Antibody Fv variants against a bacterial DUF2019 domain-containing protein

The target is a bacterial DUF2019 domain-containing protein.

Target sequence: MTIDEIKIAYRMHATAHGKATMTGDYKAANRSHDELVALVPVMRSFGEAGTAALRELTEDADEAVVCWSATHLLASDEGKALGALEPLARKPGPIGFNAKMVIQQWKKGELPLP

Starting Fv, numbered sequentially along each chain: VH: EVQLVESGGGLVQPGGSLRLSCAASGFDITTVYLHWVRQAPGKGLEWVARIVVSVGVTRYADSVKGRFTISADTSKNTAYLQMNSLRAEDTAVYYCSRLKIGFPYYLDVWGQGTLVTVSS VL: DIQMTQSPSSLSASVGDRVTITCRASQDSVLYVAWYQQKPGKAPKLLIYSGDILASGVPSRFSGSRSGTDFTLTISSLQPEDFATYYCQQYDGDSYTFGQGTKVEIK

Predicted structure:
Amino acid sequence: MTIDEIKIAYRMHATAHGKATMTGDYKAANRSHDELVALVPVMRSFGEAGTAALRELTEDADEAVVCWSATHLLASDEGKALGALEPLARKPGPIGFNAKMVIQQWKKGELPLP
Amino acid sequence: EVQLVESGGGLVQPGGSLRLSCAASGFDITTVYLHWVRQAPGKGLEWVARIVVSVGVTRYADSVKGRFTISADTSKNTAYLQMNSLRAEDTAVYYCSRLKIGFPYYLDVWGQGTLVTVSS
Amino acid sequence: DIQMTQSPSSLSASVGDRVTITCRASQDSVLYVAWYQQKPGKAPKLLIYSGDILASGVPSRFSGSRSGTDFTLTISSLQPEDFATYYCQQYDGDSYTFGQGTKVEIK
């Protein structure tokens, strides 16, 4: 896959995950989660181009894409990742809760990243 | 197919030791939190322990700290619960389960459980 | 540690009854709970997550709500397959706490 194809797939799965979790479709949410996790090593294999792709995804209009991409960016660019996660963490609802848990677990060294 | 399978339960005397296994298939245990949850006969669910396999960090319920150790072998995609200094109140069905990062936060895959009986 | 105090511990009800089960969190830092249904000899099955989102395949007679530190599971019209034990569970990043359970029995 090219880095552009990976970015498209990542956005698609992150958006699908956000939608499935809000509608109770936990099987679809689990599938989307597994697809996202599988893309991370592939993106990492592109080196800086993969990191740059994650940075771009943190600017997406869809908050699920922002939250996922910032989560996966933490190990490579903590400053950019936290800059994207912290505004989300102040929001009510599922995305805000997820961002809070990601930040909390990251700062404790307990976040299981792919 | 995502699956967790517990094994290693049995009858043991008070003060004894037992090691439980949780074999995962269909996902990589380094990408999730793995949990042990137990249920004494006729009683409710009790969280026991968690491991973050990718970084080796563990957490324990107060009732088992110092006696139980959770660990993992990534080459076998398997987690373990070493139970030492067993007591009658440790008698339970032991389930392993996973918690993924990302919303929603719930234990989404459970094994069928393995029975541990601590009795003289 | 956070405690989840579930009430009642058991109840008897007839088919068609409205059933309400409450979990009270010991701290207001608890934002979301999950609800599980468990039948004898089986692992728990997810019903509701995030307090009010029904898992796929769960009938609409199940609902969840929150008021302060009180989280409520409601079954609007109890069916024969709903006789089971129900648990709430919270996750706050540090602790993973279940309520004591509520056994729903046929009257």

All structures and outcomes are computed predictions that have not been tested experimentally.

Heavy-chain K100R/Y105I, in CDR-H3, gives a predicted gain over the starting design and becomes the incumbent. Arginine keeps the lysine's hydrogen bond to target N30, adds one to H33 and forms a salt bridge with D34. The smaller isoleucine retains target F97 but gives up N98 and M101. Arginine's longer reach may help, although neither mutation is tested alone.

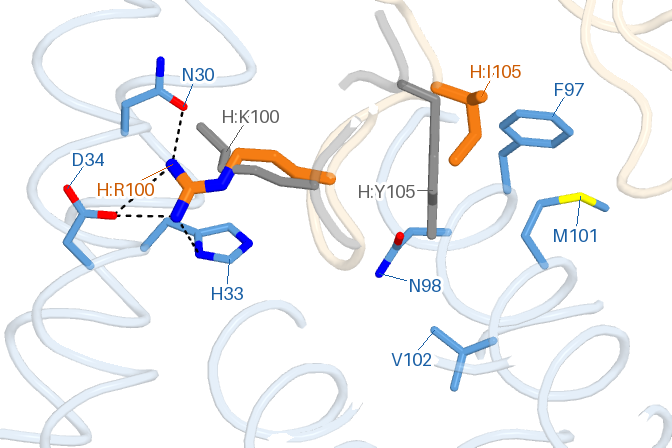
Heavy-chain K100R/Y105I near target N30, H33, D34 and F97, with old side chains gray, new ones orange and target residues blue. The close-ups each come from a single predicted structure, whose polar contacts are dashed; the text counts only contacts that most of the models share.

Heavy-chain G102M, also in CDR-H3, leaves predicted affinity about the same and is not kept. Methionine lies against target C67, W68, T71 and N98, but the glycine's backbone hydrogen bond to N98 disappears.

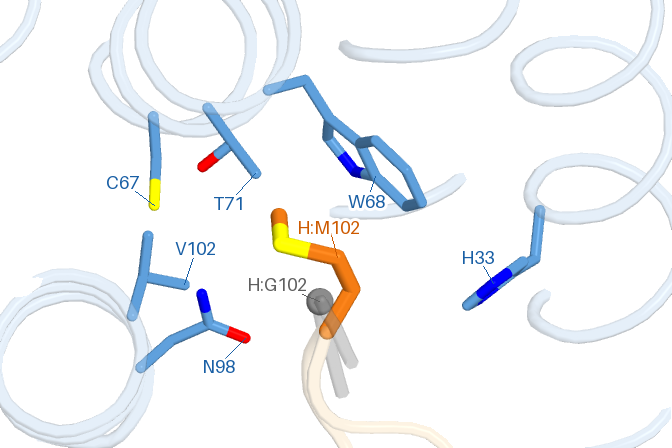
Heavy-chain G102M with target C67, W68, T71 and N98.

Heavy-chain V57Y with light-chain G93K ranks far lower than the incumbent. In CDR-H2, tyrosine extends the valine's contact with target E110 to G109. In CDR-L3, lysine only grazes target Q104 and K108, and the backbone hydrogen bonds from light-chain positions 92 and 93 to Q104 and Q105 are lost. A positive charge beside K108 may be unfavorable, but the tyrosine could also be responsible.

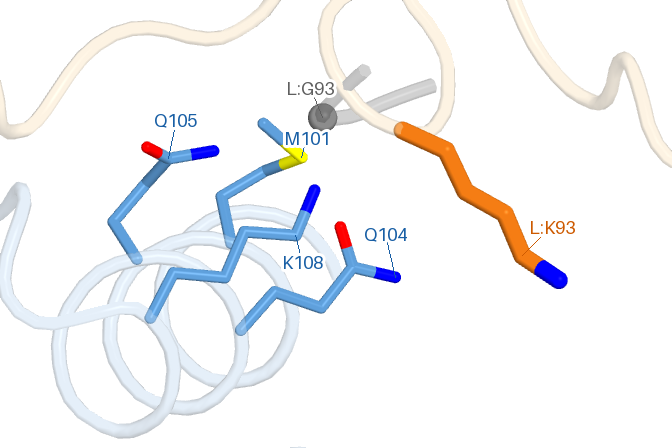
Light-chain G93K with target Q104, Q105 and K108.

Heavy-chain R59K, in CDR-H2, has essentially no predicted effect, so arginine stays. Lysine loses the salt bridge to target E110 and remains near the similarly charged K108. That bridge appears dispensable, perhaps because heavy-chain R50 also pairs with E110.

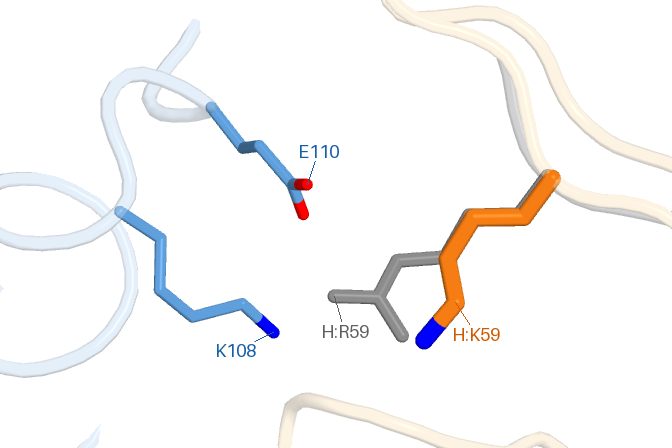
Heavy-chain R59K with target K108 and E110.

Light-chain Y91H, in CDR-L3, ranks level with the incumbent and is set aside. Tyrosine only brushes target F97, M101 and Q105, and histidine is similarly marginal against F97 and M101, so there seems to be little to lose in the exchange.

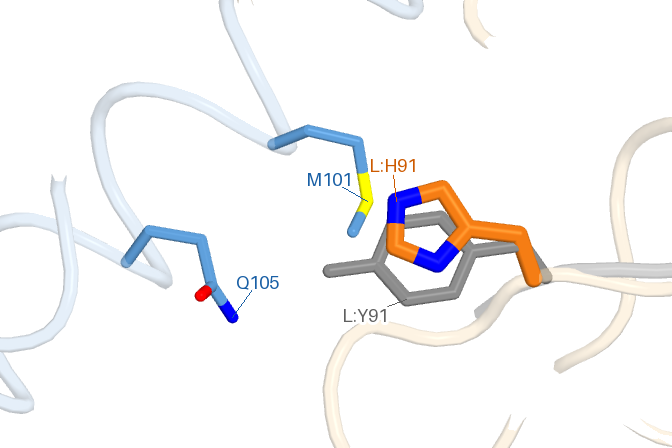
Light-chain Y91H with target M101 and Q105.

Predicted binding is weaker for heavy-chain D108S with light-chain D94Q. Serine in CDR-H3 loses the aspartate's hydrogen bond to target N30. Glutamine in CDR-L3 still rests against target K108 but, being neutral, cannot form the salt bridge. Either lost interaction could account for the result, and both aspartates are retained.

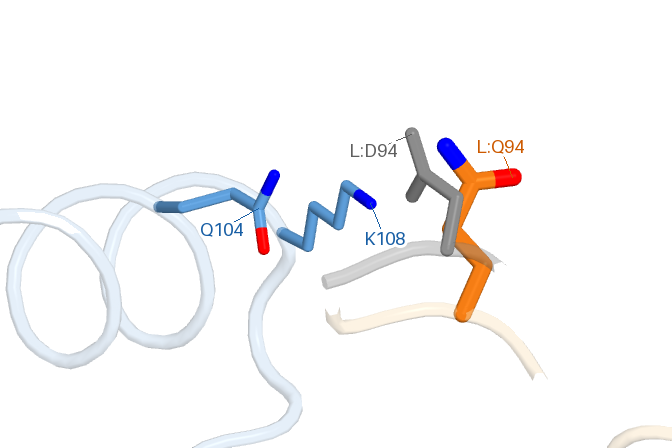
Light-chain D94Q with target Q104 and K108.

Heavy-chain R100L with light-chain G93P produces no clear predicted change and is not adopted. Leucine stays against target N30 and H33 without the hydrogen bonds or the salt bridge to D34. Proline trades the backbone hydrogen bond to target Q105 for packing against M101 and Q105, and light-chain D92 loses its bond to Q104. These polar contacts may be replaceable by packing, or the two mutations may offset each other.

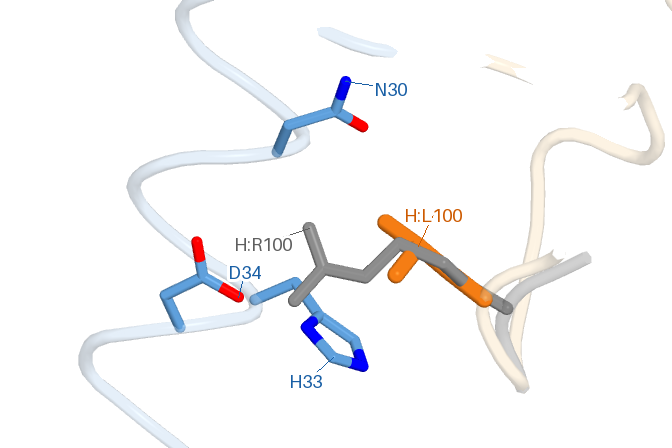
Heavy-chain R100L with target N30, H33 and D34.

With heavy-chain G102F, predicted affinity is again about unchanged, and glycine remains. The ring contacts target H17, C67, W68, T71, N98 and V102 and preserves the backbone bond to N98, while heavy-chain I101 loses its backbone bond to target H33. As with methionine, there is room for a large hydrophobic side chain but no evident reward.

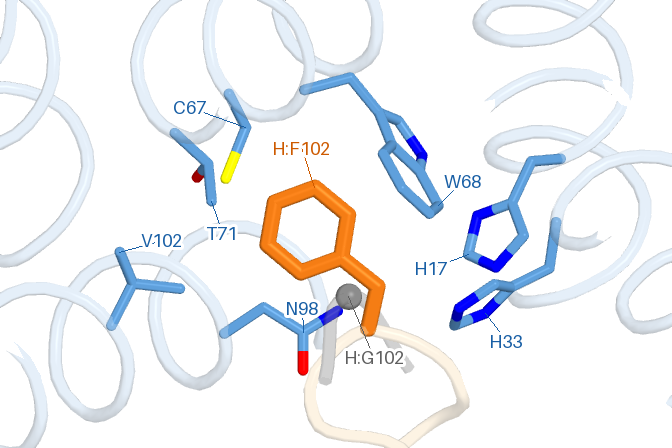
Heavy-chain G102F with target H17, C67, W68, T71, N98 and V102.

Heavy-chain F103Q, in CDR-H3, ranks higher and becomes the incumbent. Phenylalanine lies against target H17 and T21, whereas glutamine hydrogen-bonds to N30 and H33. Heavy-chain I101 again loses its backbone bond to H33. An amide that can both donate and accept hydrogen bonds probably suits this polar patch better than an aromatic ring.

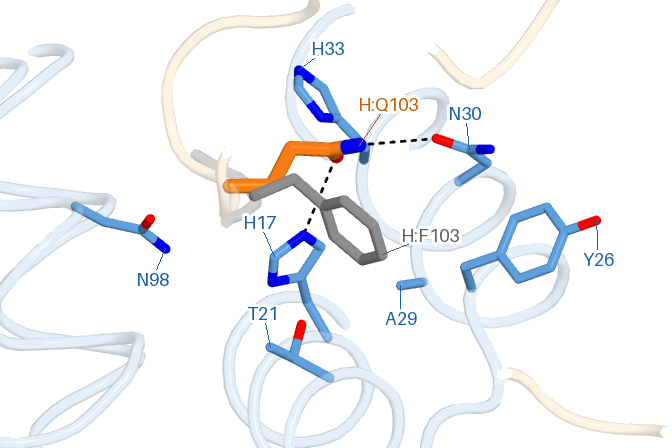
Heavy-chain F103Q with target H17, T21, N30 and H33.

The predicted effect of light-chain I53L, in CDR-L2, is negative. Both isomers contact target M22, but contacts elsewhere shift. Heavy-chain Q103 loses its bond to target H33 as I101 regains one, heavy-chain P104 moves from target T21 to F97 and M101, and light-chain L31 leaves F97. The different branching may alter how the Fv sits, and isoleucine is kept.

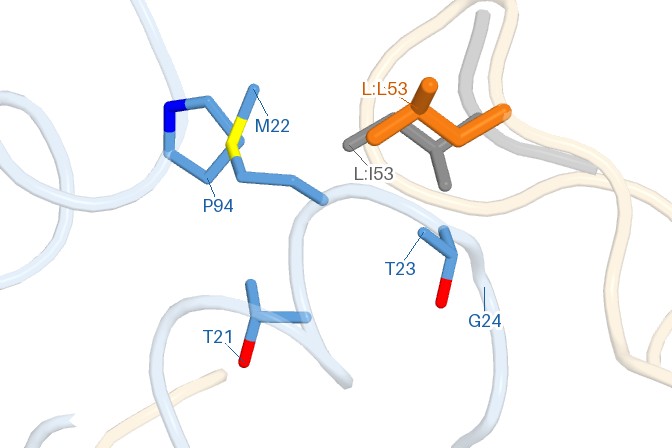
Light-chain I53L with target T21, M22 and G24.

Light-chain A55Y, also in CDR-L2, brings a predicted loss. Tyrosine meets target Y26 just as alanine does. Heavy-chain R100 and I101 gain bonds to target H33, but Q103 loses its own, heavy-chain D108 loses its bond to target N30, and light-chain L31 leaves F97. The larger ring may displace the neighboring CDR-H3, so alanine stays.

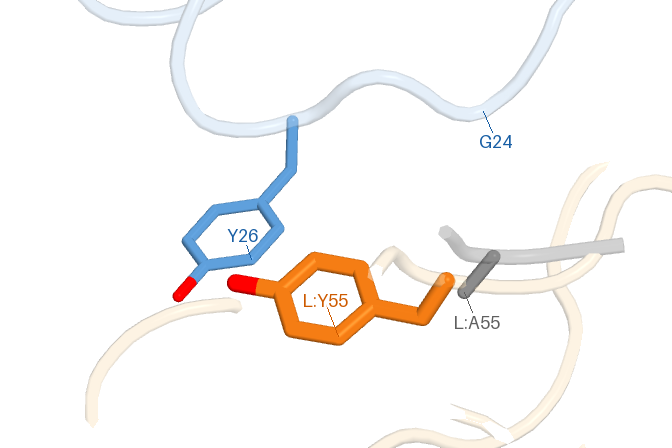
Light-chain A55Y with target G24 and Y26.

Predicted affinity is higher with heavy-chain I101P, in CDR-H3, and this variant becomes the incumbent. Isoleucine contacts target V102, L111 and P112, while proline keeps only P112. Elsewhere, heavy-chain P104 gains contact with target N98 and heavy-chain D108 with Y26, though heavy-chain Y33 loses packing against Q105. The reduced contact at position 101 does not explain the gain; proline may instead hold the loop in a favorable shape.

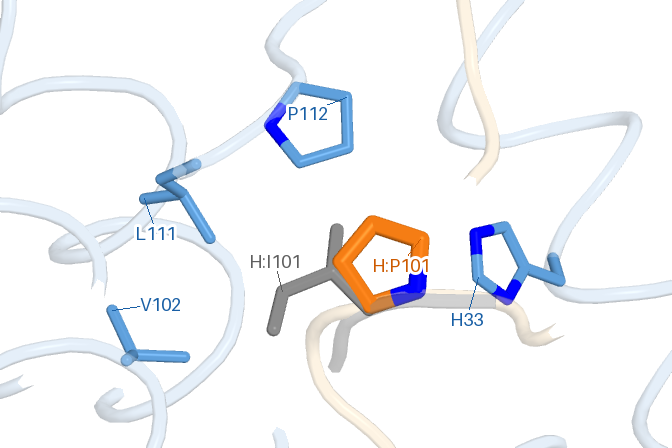
Heavy-chain I101P with target V102, L111 and P112.

Heavy-chain Y33R, in CDR-H1, causes a large predicted loss and is discarded. Arginine reproduces the tyrosine's hydrogen bonds to target Q105 and the E110 backbone, but not its packing against P112. Light-chain G93 also loses its bond to target Q105, and heavy-chain P104 leaves N98. The hydrogen bonds alone seem insufficient, suggesting that the ring against P112 matters or that added positive charge is poorly tolerated.

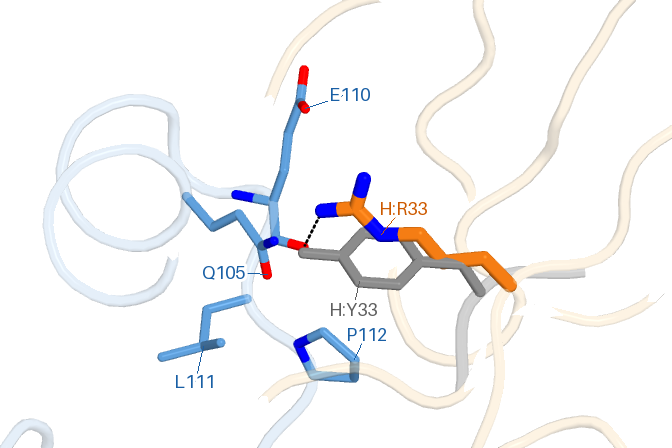
Heavy-chain Y33R with target Q105, E110 and P112.

Light-chain L31E, in CDR-L1, ranks about the same as the incumbent and is not carried forward. Glutamate keeps the leucine's contact with target F97 and adds a salt bridge to target K100. The cost of taking a charge out of water may cancel that benefit.

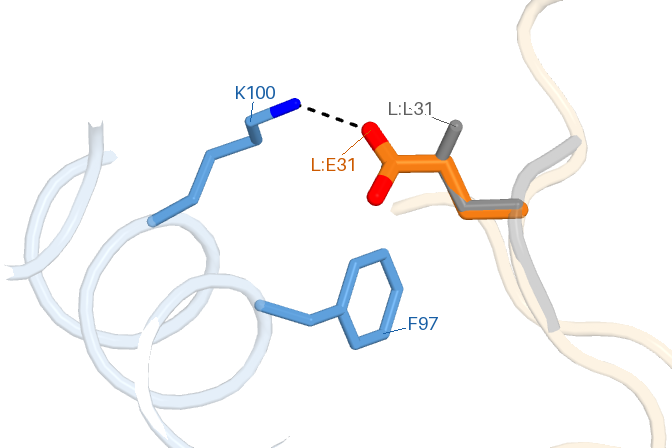
Light-chain L31E with target F97 and K100.

The best design overall carries heavy-chain K100R/I101P/F103Q/Y105I, all in CDR-H3, with the light chain unchanged. It ranks far higher than the starting design, and its interface is predicted with confidence.

Final Fv: VH: EVQLVESGGGLVQPGGSLRLSCAASGFDITTVYLHWVRQAPGKGLEWVARIVVSVGVTRYADSVKGRFTISADTSKNTAYLQMNSLRAEDTAVYYCSRLRPGQPIYLDVWGQGTLVTVSS VL: DIQMTQSPSSLSASVGDRVTITCRASQDSVLYVAWYQQKPGKAPKLLIYSGDILASGVPSRFSGSRSGTDFTLTISSLQPEDFATYYCQQYDGDSYTFGQGTKVEIK

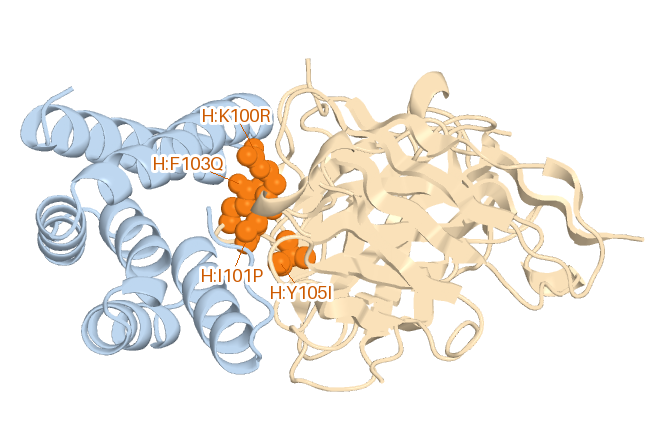
The final complex, with the target pale blue, the Fv pale orange and the side chains that differ from the start as orange spheres.

Against this target, the predictions favor a polar CDR-H3 face toward H17, N30, H33 and D34. Glutamine suits heavy-chain position 103, bonding to target H17 and H33 in the final model. Arginine at heavy-chain 100 and isoleucine at 105, the latter against target F97, are supported only as a pair. Near target P112, the predictions favor proline at heavy-chain 101 and tyrosine at 33. On the light chain, they favor isoleucine at 53 against target M22 and a small residue at 55 beside Y26. The aspartates at heavy-chain 108 and light-chain 94, facing target N30 and K108, are best kept, since replacing both lowers predicted affinity.

The changes most strongly disfavored are arginine at heavy-chain 33 and the combination of heavy-chain V57Y with light-chain G93K. Extra hydrophobic bulk at heavy-chain 102 and a salt bridge from light-chain 31 are tolerated but offer no predicted gain.